Client: The target is a DUF2147 domain-containing protein from Stenotrophobium rhamnosiphilum: MAFLSTMARVPIALKMAAMQGLVSEIEEDITGYWLKHSNNHDDAIIAIYQNADVYDGRIVKLAHPIFNGDEGLADIVPPAVIGKNKTDVFHPDPLLRSRPLEGMRIIAGLRSAHYLEWSGAYIYCHGEGRTYQCKARLSDDGKSLQIETYRGKSTAVATQTWTRLRSSHWPV

The starting binder is a nanobody, numbered sequentially along its chain: QVQLVETGGGLVQPGGSLRLSCTASGFTFYPRLMTWYRQAPGKQRELVAVIYLRRGRTNYTDSVRGRFTISRDNTKNMVYLQMNSLKPEDTAVYYCNVNLKDSWGQGTQVTVSS

Computed backbone of the complex, before any changes:
């Protein structure tokens, strides 16, 4: 399912707090900015925020926002996109392939399930053009977020650990 | 539906004090932090103070540190902002907020003028 929905955006309240450096240690909540690590230089900063009684997540920055031919997937992108801002080129629907990756909602529908645990959500993996079920678990100190992705019911397909950031800017 | 009601604003002279109150209700999520923001005419809304509800830690923007104190009621549905040593640059509409959501009340006007 494409995460093109609707009107949910990173809250202005969160953006302002982050710009002022005042919410770097949010305990027991996943609201905030997260460094999503990758092996292939496609690291991203993800904002997680509440939309009504669920949490959504958006890409706010990519480490490499321009297609340049050096990505692990660059040899399978159309040559015409080289030198341009990254778009959703691997989406199975051709009509959605031109949408930008920065600003894209990639997590939809996380709900609090248990103490420090959220579930019932979907995560879009743009490098595969695929959506998975996901769960999230926050560390006791609030600084690490474990994202587990599933295809079906039982065993996680992948597990990632994201690191909380003080702002929407890349750390040094 | 989140409902936020700010009270306690008014007109004071420089050096004066005010205590703002915020009542938050109608949310279906767990409140984890509460904040005060302010917006002066022609300026962007800015965060003033935050309280993290589990451990009670607080933080402040530099311009109010040492003069303003955010605190909460033991019932955990009310938050206060004690404002001392008020300056004309503190003149603004003050808003409270829960969990950094874009849900806002009407705010309460604070005017510091001689």
């Amino acid at each position: 399912m494409a995460f093109l929905s609707t009107m949910a955006r990173v809250p202005i309240a969160l953006k302002m707090a982050a710009m002022q450096g005042l919410v770097s240690e949010i305990e027991e909540d996943i609201t905030g900015y997260w460094l999503k690590h990758s092996n292939n230089h496609d690291d991203a900063i993800i904002a997680i925020y509440q939309n009504a009684d669920v949490y959504d997540g958006r890409i706010v920055k990519l480490a490499h926002p321009i297609f340049n031919g050096d990505e692990g997937l660059a040899d399978i992108v159309p040559p015409a996109v080289i030198g341009k801002n990254k778009t959703d080129v691997f989406h199975p629907d051709p009509l959605l392939r031109s949408r930008p990756l920065e600003g894209m909602r990639i997590i939809a529908g996380l709900r609090s399930a248990h103490y420090l645990e959220w579930s019932g959500a979907y995560i879009y993996c743009h490098g595969e053009g695929r959506t998975y079920q996901c769960k999230a678990r926050l560390s006791d100190d609030g600084k690490s977020l474990q994202i587990e992705t599933y295809r079906g019911k039982s065993t996680a397909v992948a597990t990632q650990t994201w690191t909380r950031l003080r702002s929407s800017h890349w750390p040094v | 539906q989140v409902q936020l009601v700010e009270t306690g604003g008014g007109l004071v002279q420089p050096g004066g004090s005010l205590r703002l109150s915020c009542t938050a209700s109608g949310f279906t999520f767990y409140p984890r932090l509460m904040t005060w923001y302010r917006q002066a005419p022609g300026k962007q809304r800015e965060l003033v103070a935050v309280i993290y509800l589990r451990r009670g830690r607080t933080n402040y923007t530099d311009s109010v540190r040492g003069r303003f104190t955010i605190s909460r009621d033991n019932t955990k549905n009310m938050v206060y902002l004690q404002m001392n040593s008020l300056k004309p640059e503190d003149t603004a509409v003050y808003y409270c907020n829960v969990n950094l959501k874009d849900s806002w009340g009407q705010g309460t006007q604070v005017t510091v003028s001689s």

What is the site like?

Consultant: The target offers a mostly hydrophobic patch from helical Ala13, Leu14 and Ala17 to loop residues Leu22, Val23 and Ile26. Beside it lie acidic Glu25, Glu27, Glu28 and Asp29, and a strand and loop from Tyr49 to Asp53. All structures and binding effects here, however believable, are computed rather than measured.

Client: With the starting design as the baseline, how does V50S/D102H fare?

Consultant: It scores far below the baseline. The binder's Val50 only grazes target Leu22, while its Asp102, in CDR3, rests against target Pro11 and Ile12 and hydrogen-bonds to the backbone of Ile12 and Ala13. Histidine may suit that backbone poorly, but the candidate has no reliable placement, and either edit could be responsible.

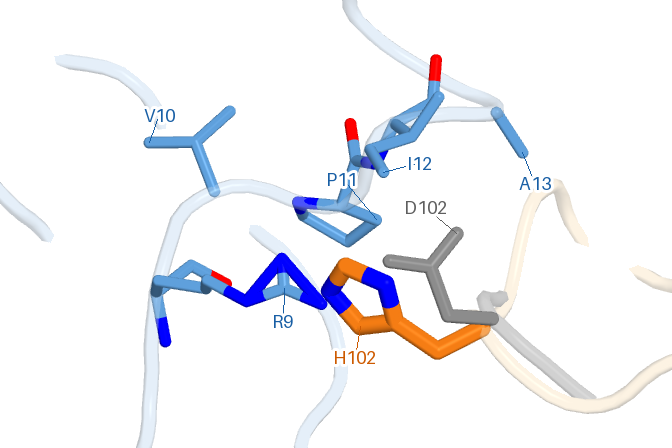
D102H overlaid on the earlier pose near target Pro11, Ile12 and Ala13, with the old side chain gray, the new orange and target residues blue. Throughout, dashed lines are the polar contacts of just the one model drawn; the description keeps to bonds found in a majority of the models.

Client: What about R32Q, in CDR1?

Consultant: That is predicted to be very damaging. The binder's Arg32 forms a salt bridge with target Asp29 and hydrogen-bonds to target Tyr55 and the Glu28 backbone. With glutamine, no dependable pose emerges, suggesting that arginine's charge or reach matters beside this acidic loop.

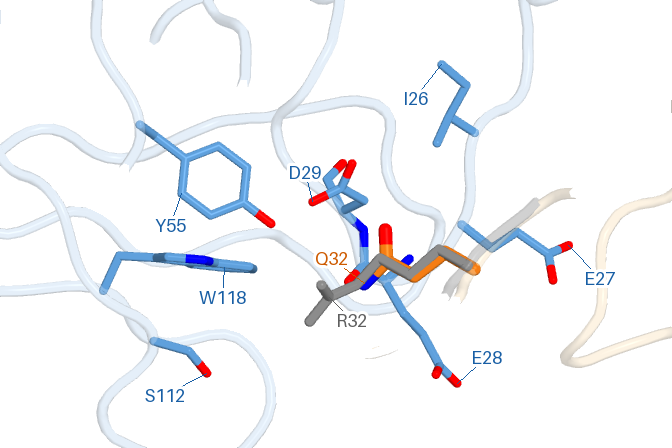
R32Q overlaid on the earlier pose, near target Glu28, Asp29 and Tyr55.

Client: And L53S/K101S?

Consultant: This candidate scores above the baseline and replaces it. In CDR2, Leu53 has no lasting contact, and Ser53 just brushes target Glu27. In CDR3, Ser101 trades lysine's hydrogen bond to the target's Ala52 backbone for faint contacts. Elsewhere, binder Thr28, Leu33 and Asn59 gain contacts with target Asp53, Val23 and Leu22 respectively, while binder Arg32 and Tyr52 lose polar ones. The benefit may come from this resettling and belongs to neither edit for certain.

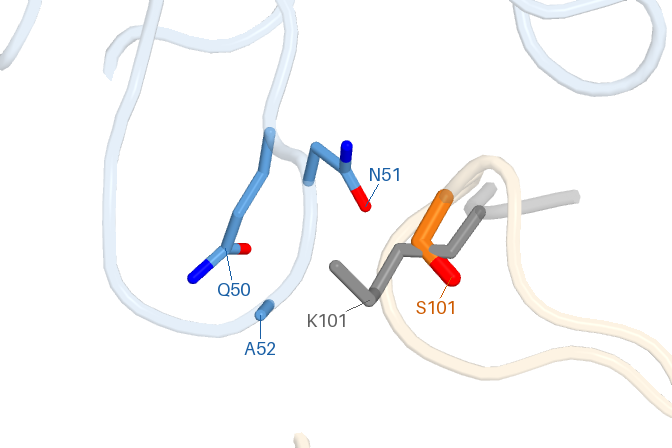
K101S beside target Gln50, Asn51 and Ala52.

Client: What does L100T/S101Y do?

Consultant: It falls far below the new baseline. The binder's Leu100 nestles among target Ala13, Leu14, Ala17 and Ile26. Smaller, polar threonine probably fills that patch poorly, though tyrosine replacing the lightly engaged Ser101 could also hurt. The new contacts are too uncertain to read.

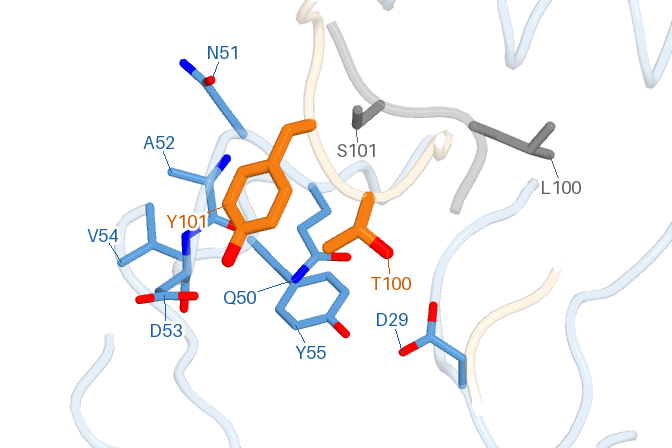
L100T/S101Y overlaid on the earlier pose, near target Gln50, Asn51 and Ala52.

Client: How about N99T/L100A?

Consultant: The pair is predicted to be severely damaging. The binder's Asn99 hydrogen-bonds to target Gln50, which threonine may fail to reach, and alanine removes most of Leu100's hydrophobic surface. Without a trustworthy pose, both explanations remain open.

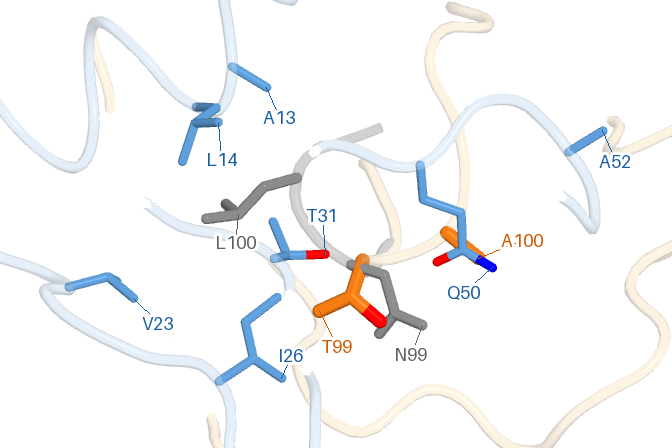
N99T/L100A overlaid on the earlier pose, near target Leu14, Ile26 and Gln50.

Client: And T28N/L33W, both in CDR1?

Consultant: That scores below the baseline. The binder's Thr28 hydrogen-bonds to target Asp53, which Asn28 hardly reaches. Its Leu33 lies against target Val23 and Ile26, whereas Trp33 meets Ile26, Asp29 and Thr31 and hydrogen-bonds to Asp29. CDR2 gains some contacts, but binder Val50 loses target Val23 and binder Leu100 loses Ile26, so lost hydrophobic packing may outweigh the gains.

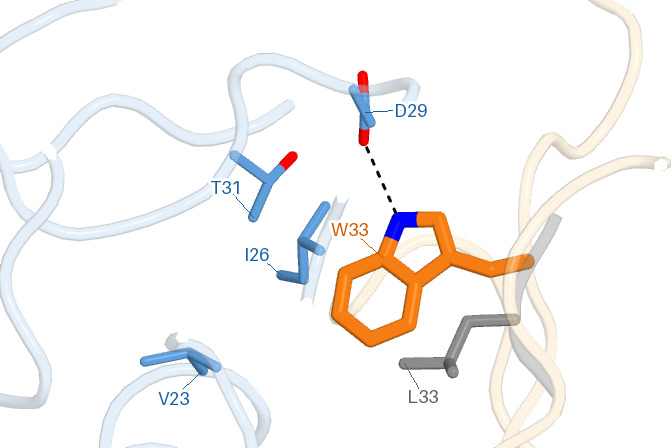
L33W among target Val23, Ile26, Asp29 and Thr31.

Client: What happens with T28Y/D102E?

Consultant: It scores far lower, with no reliable pose. Tyrosine may disrupt binder Thr28's bond to target Asp53, and glutamate may be too long where binder Asp102 meets target Pro11. Their effects cannot be separated.

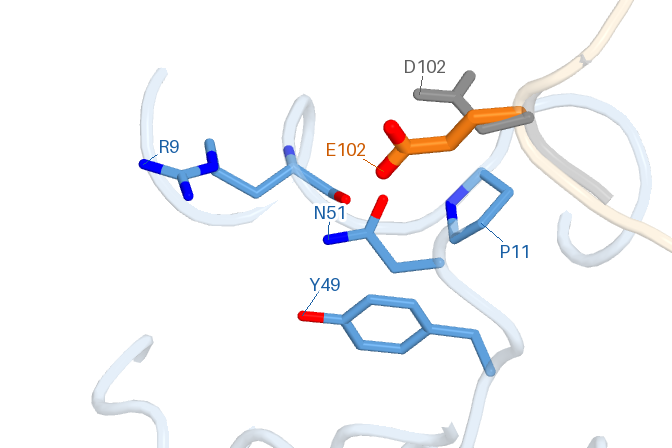
D102E near target Arg9, Pro11, Tyr49 and Asn51.

Client: And with Y52N/N99D?

Consultant: Heavy damage is predicted. The binder's Tyr52 only skims target Leu22, Val23, Glu25 and Glu27, and its Asn99 bonds to target Gln50. Aspartate removes a hydrogen-bond donor and brings negative charge toward an acidic surface, a plausible cost, although this candidate cannot be placed with confidence.

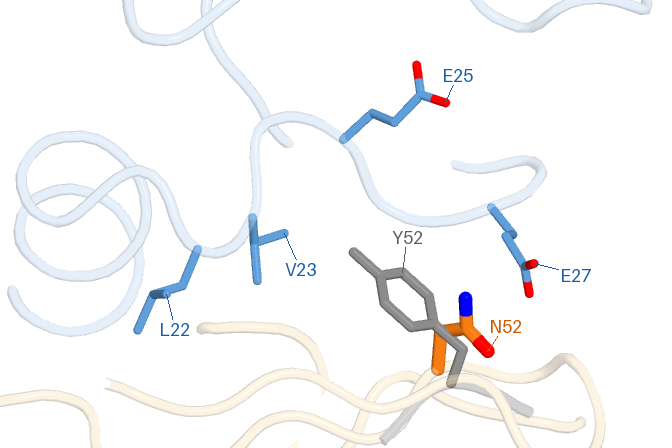
Y52N overlaid on the earlier pose, near target Leu22, Val23, Glu25 and Glu27.

Client: How does N99R/S101I compare?

Consultant: It lands far below the baseline. Arginine may be too large where binder Asn99 meets target Gln50, and isoleucine adds branched bulk where Ser101 scarcely touches the target. No convincing pose is available to check either idea.

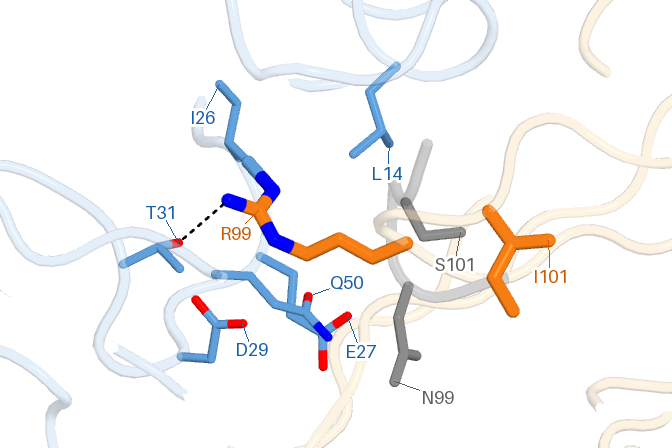
N99R/S101I near target Ile26, Asp29, Thr31 and Gln50.

Client: What about S101Q?

Consultant: It is predicted to be strongly advantageous and becomes the baseline. Where serine only grazes target Pro11, Ala13 and Gln50, the binder's Gln101 lies against Gln50 and Asn51 and hydrogen-bonds to the Ala52 backbone. A longer neutral amide seems to suit this polar stretch. Binder Arg32 and Tyr52 also gain hydrogen bonds, although some packing on target Val23 goes.

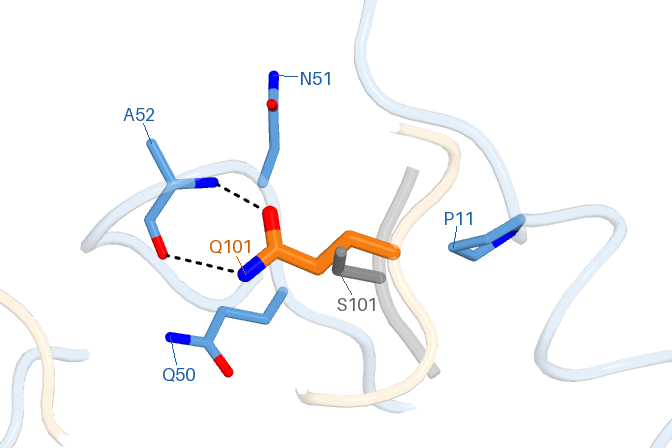
S101Q beside target Pro11, Gln50, Asn51 and Ala52.

Client: And Y52V/Q101E?

Consultant: That scores far below the new baseline. The binder's Tyr52 now covers target Glu25 and Ile26 and hydrogen-bonds to the Leu22 backbone, which valine's side chain cannot do. Glutamate keeps Gln101's shape but swaps its donor group for a negative charge. Either could matter, and the pose is unresolved.

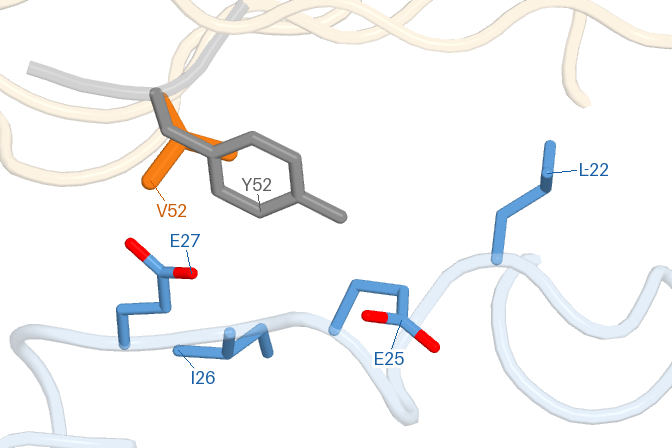
Y52V overlaid on the earlier pose, near target Leu22, Glu25 and Ile26.

Client: What does L33F/N99S give?

Consultant: It is predicted to be very damaging, which the contacts do not readily explain. Binder Phe33 keeps target Ile26 and adds Asp29 and Thr31, while binder Ser99 retains the bond to target Gln50. The losses lie elsewhere: binder Arg32's bond to target Tyr55 and binder Arg57's packing against target Glu27.

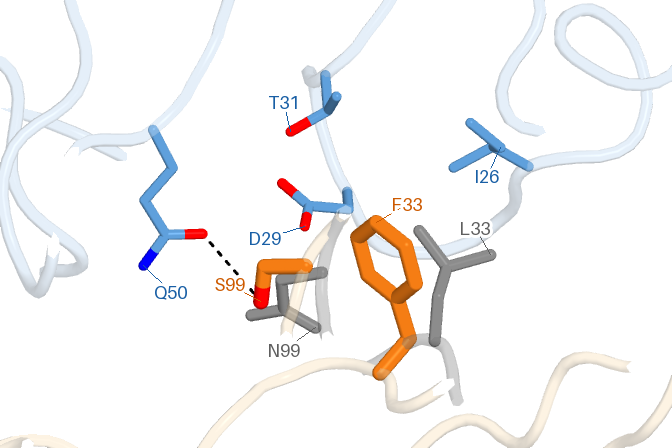
L33F/N99S near target Ile26, Asp29, Thr31 and Gln50.

Client: How about Y52V/Q101S?

Consultant: This candidate scores much lower. Binder Val52 touches target Glu28 in place of tyrosine's partners, and Ser101 gives up glutamine's packing and its bond to target Ala52. Since S101Q alone is so favorable, reversing it probably explains part of the drop. Valine's share is unknown.

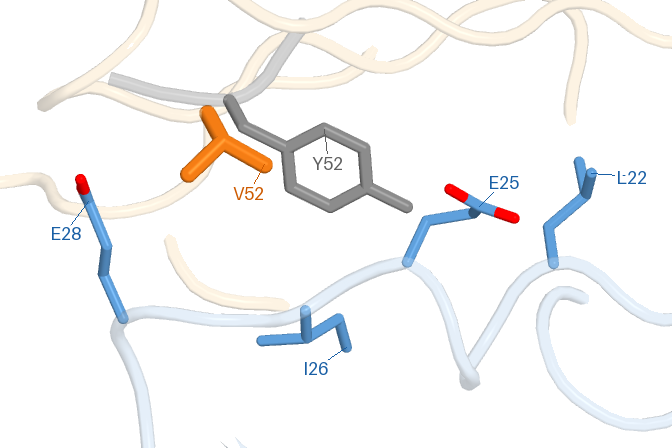
Y52V near target Leu22, Glu25, Ile26 and Glu28.

Client: And R32W?

Consultant: The edit is predicted to be highly damaging. In this baseline, binder Arg32 lies against target Asp29 and Trp118 and hydrogen-bonds to Tyr55, Ser112 and the Glu28 backbone. Tryptophan, like glutamine, yields no dependable pose, so bulk appears to be no substitute for a flexible, positively charged donor.

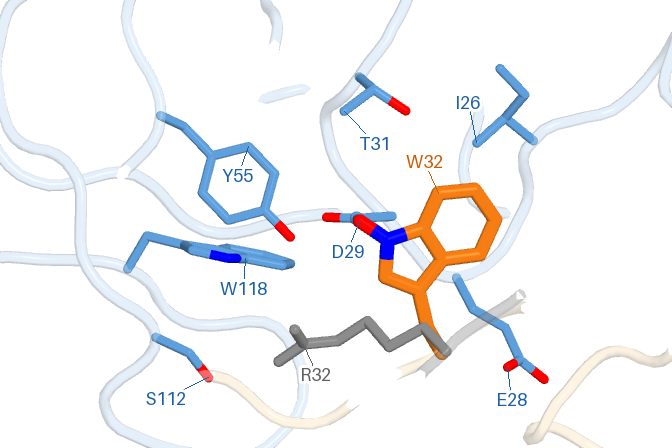
R32W near target Glu28, Asp29, Tyr55, Ser112 and Trp118.

Client: Where does N99H/D102W come out?

Consultant: It scores far below the baseline. The binder's Asn99 touches and hydrogen-bonds to target Gln50, and its Asp102 bonds to the backbone of target Ile12 and Ala13. Rings may be too bulky to replace these compact side chains, but the pose is too uncertain to show it or to tell the edits apart.

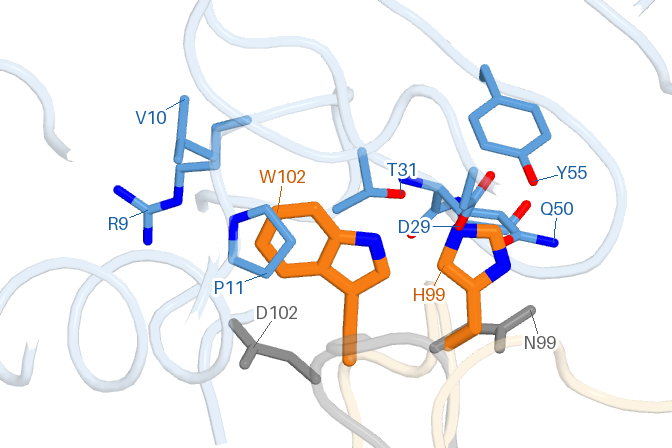
N99H/D102W overlaid on the earlier pose, near target Pro11, Asp29, Gln50 and Asn51.

Client: What about R55Y/D102I?

Consultant: It scores above the baseline, and both edits carry forward. In CDR2, the binder's Arg55 salt bridge to target Glu27 gives way to a tyrosine with no steady partner. Binder Ile102 loses aspartate's bonds to the target's Ile12 and Ala13 backbone, but packs against Pro11 and Asn51 and pairs backbone to backbone with Gln50. Binder Val2 and Thr28 gain contacts with target Ala52 and Asp53, while Arg32 loses several of its own. A closer fit along the target's strand may explain the gain, though neither edit is isolated.

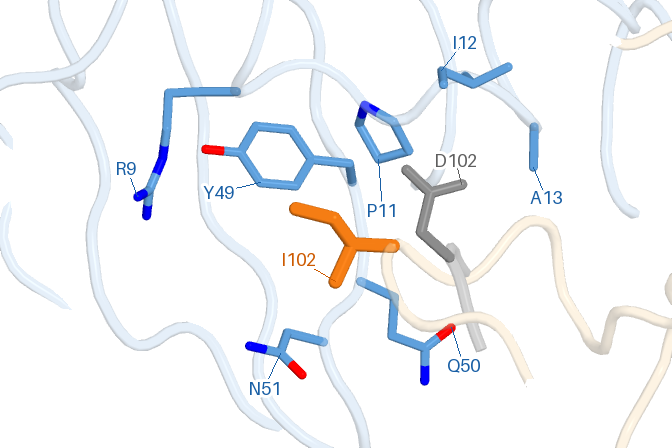
D102I beside target Pro11, Ile12, Ala13, Gln50 and Asn51.

Client: How does R32W/I102D fare?

Consultant: The pair is predicted to be severely damaging. Binder Trp32 hydrogen-bonds to target Asp29 and Gln50 but lacks the salt bridge that arginine now makes with Glu28. Binder Asp102 returns to the backbone of target Ile12 and Ala13, giving up the pairing with Gln50, and binder Val2 and Thr28 lose contacts with target Ala52 and Asp53. Both the lost charge and a looser fit along the strand may contribute.

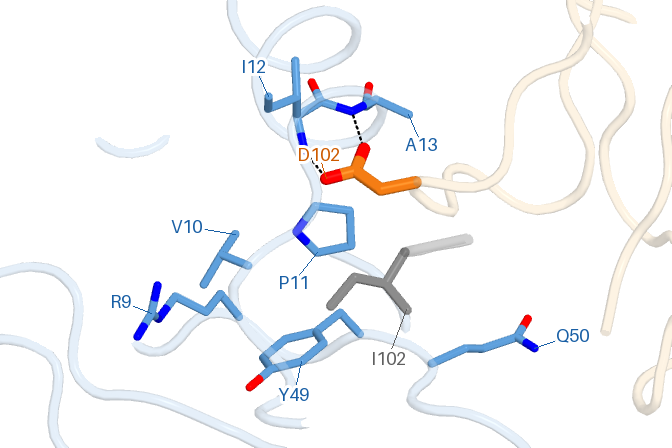
I102D near target Pro11, Ile12, Ala13 and Gln50.

Client: And R32W/Y55R?

Consultant: That scores much lower than the baseline and has no reliable placement. It removes binder Arg32's salt bridge to target Glu28, while arginine replaces the unengaged binder Tyr55. Positive charge at 55 apparently cannot make up for its loss at 32.

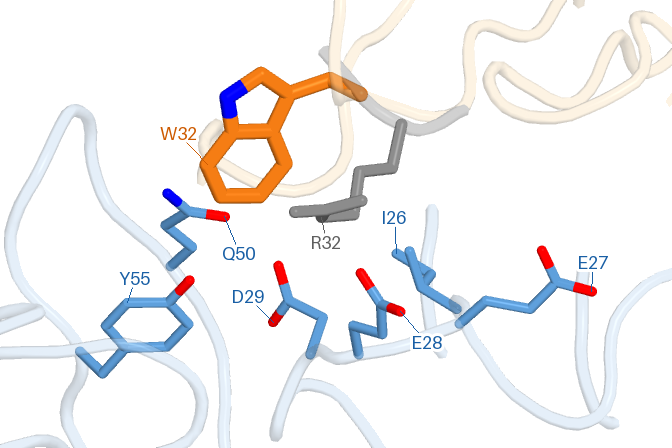
R32W overlaid on the earlier pose, near target Ile26, Glu28 and Asp29.

Client: Which design is best overall?

Consultant: The one carrying L53S/R55Y/K101Q/D102I scores far above the start and has a confidently predicted interface: QVQLVETGGGLVQPGGSLRLSCTASGFTFYPRLMTWYRQAPGKQRELVAVIYSRYGRTNYTDSVRGRFTISRDNTKNMVYLQMNSLKPEDTAVYYCNVNLQISWGQGTQVTVSS

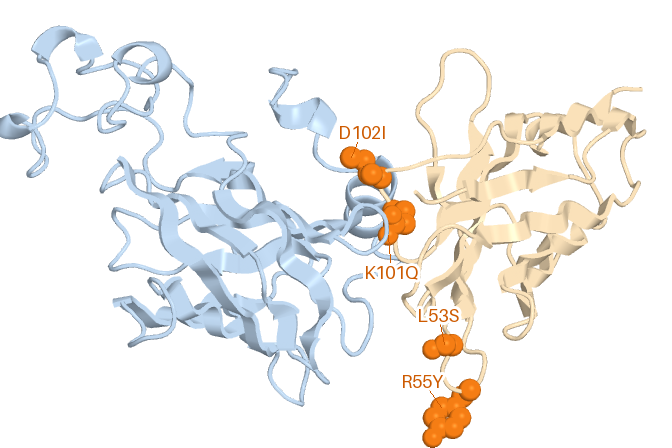
The whole final complex, with the target pale blue, the binder pale orange and the side chains that differ from the start as orange spheres.

Client: So what does this target want from a binder?

Consultant: The predictions favor a CDR3 that spans the hydrophobic patch and the strand. Binder Leu100 supplies aliphatic packing among target Ala13, Leu14, Ala17 and Ile26, and Asn99 offers a compact neutral amide to target Asp29 and Gln50. Gln101, the one gain traced to a single edit, reaches the target's Ala52 backbone, and Ile102 lies against target Pro11 and Asn51.

They also favor arginine at binder position 32 beside the acidic loop, where binder Arg54 and Arg57 add salt bridges, though the one from position 55 appears dispensable. Binder Thr28 bonds to target Asp53, Leu33 covers target Val23 and Ile26, and framework Tyr37, Leu47 and Trp104 rest on the target's helix.

The clearest thing to avoid is replacing Arg32 with glutamine or tryptophan. The predictions also lean against shrinking binder Leu100 or Tyr52, changing Thr28 or Asn99, and putting rings at 33 or 102, though that evidence comes only from paired edits.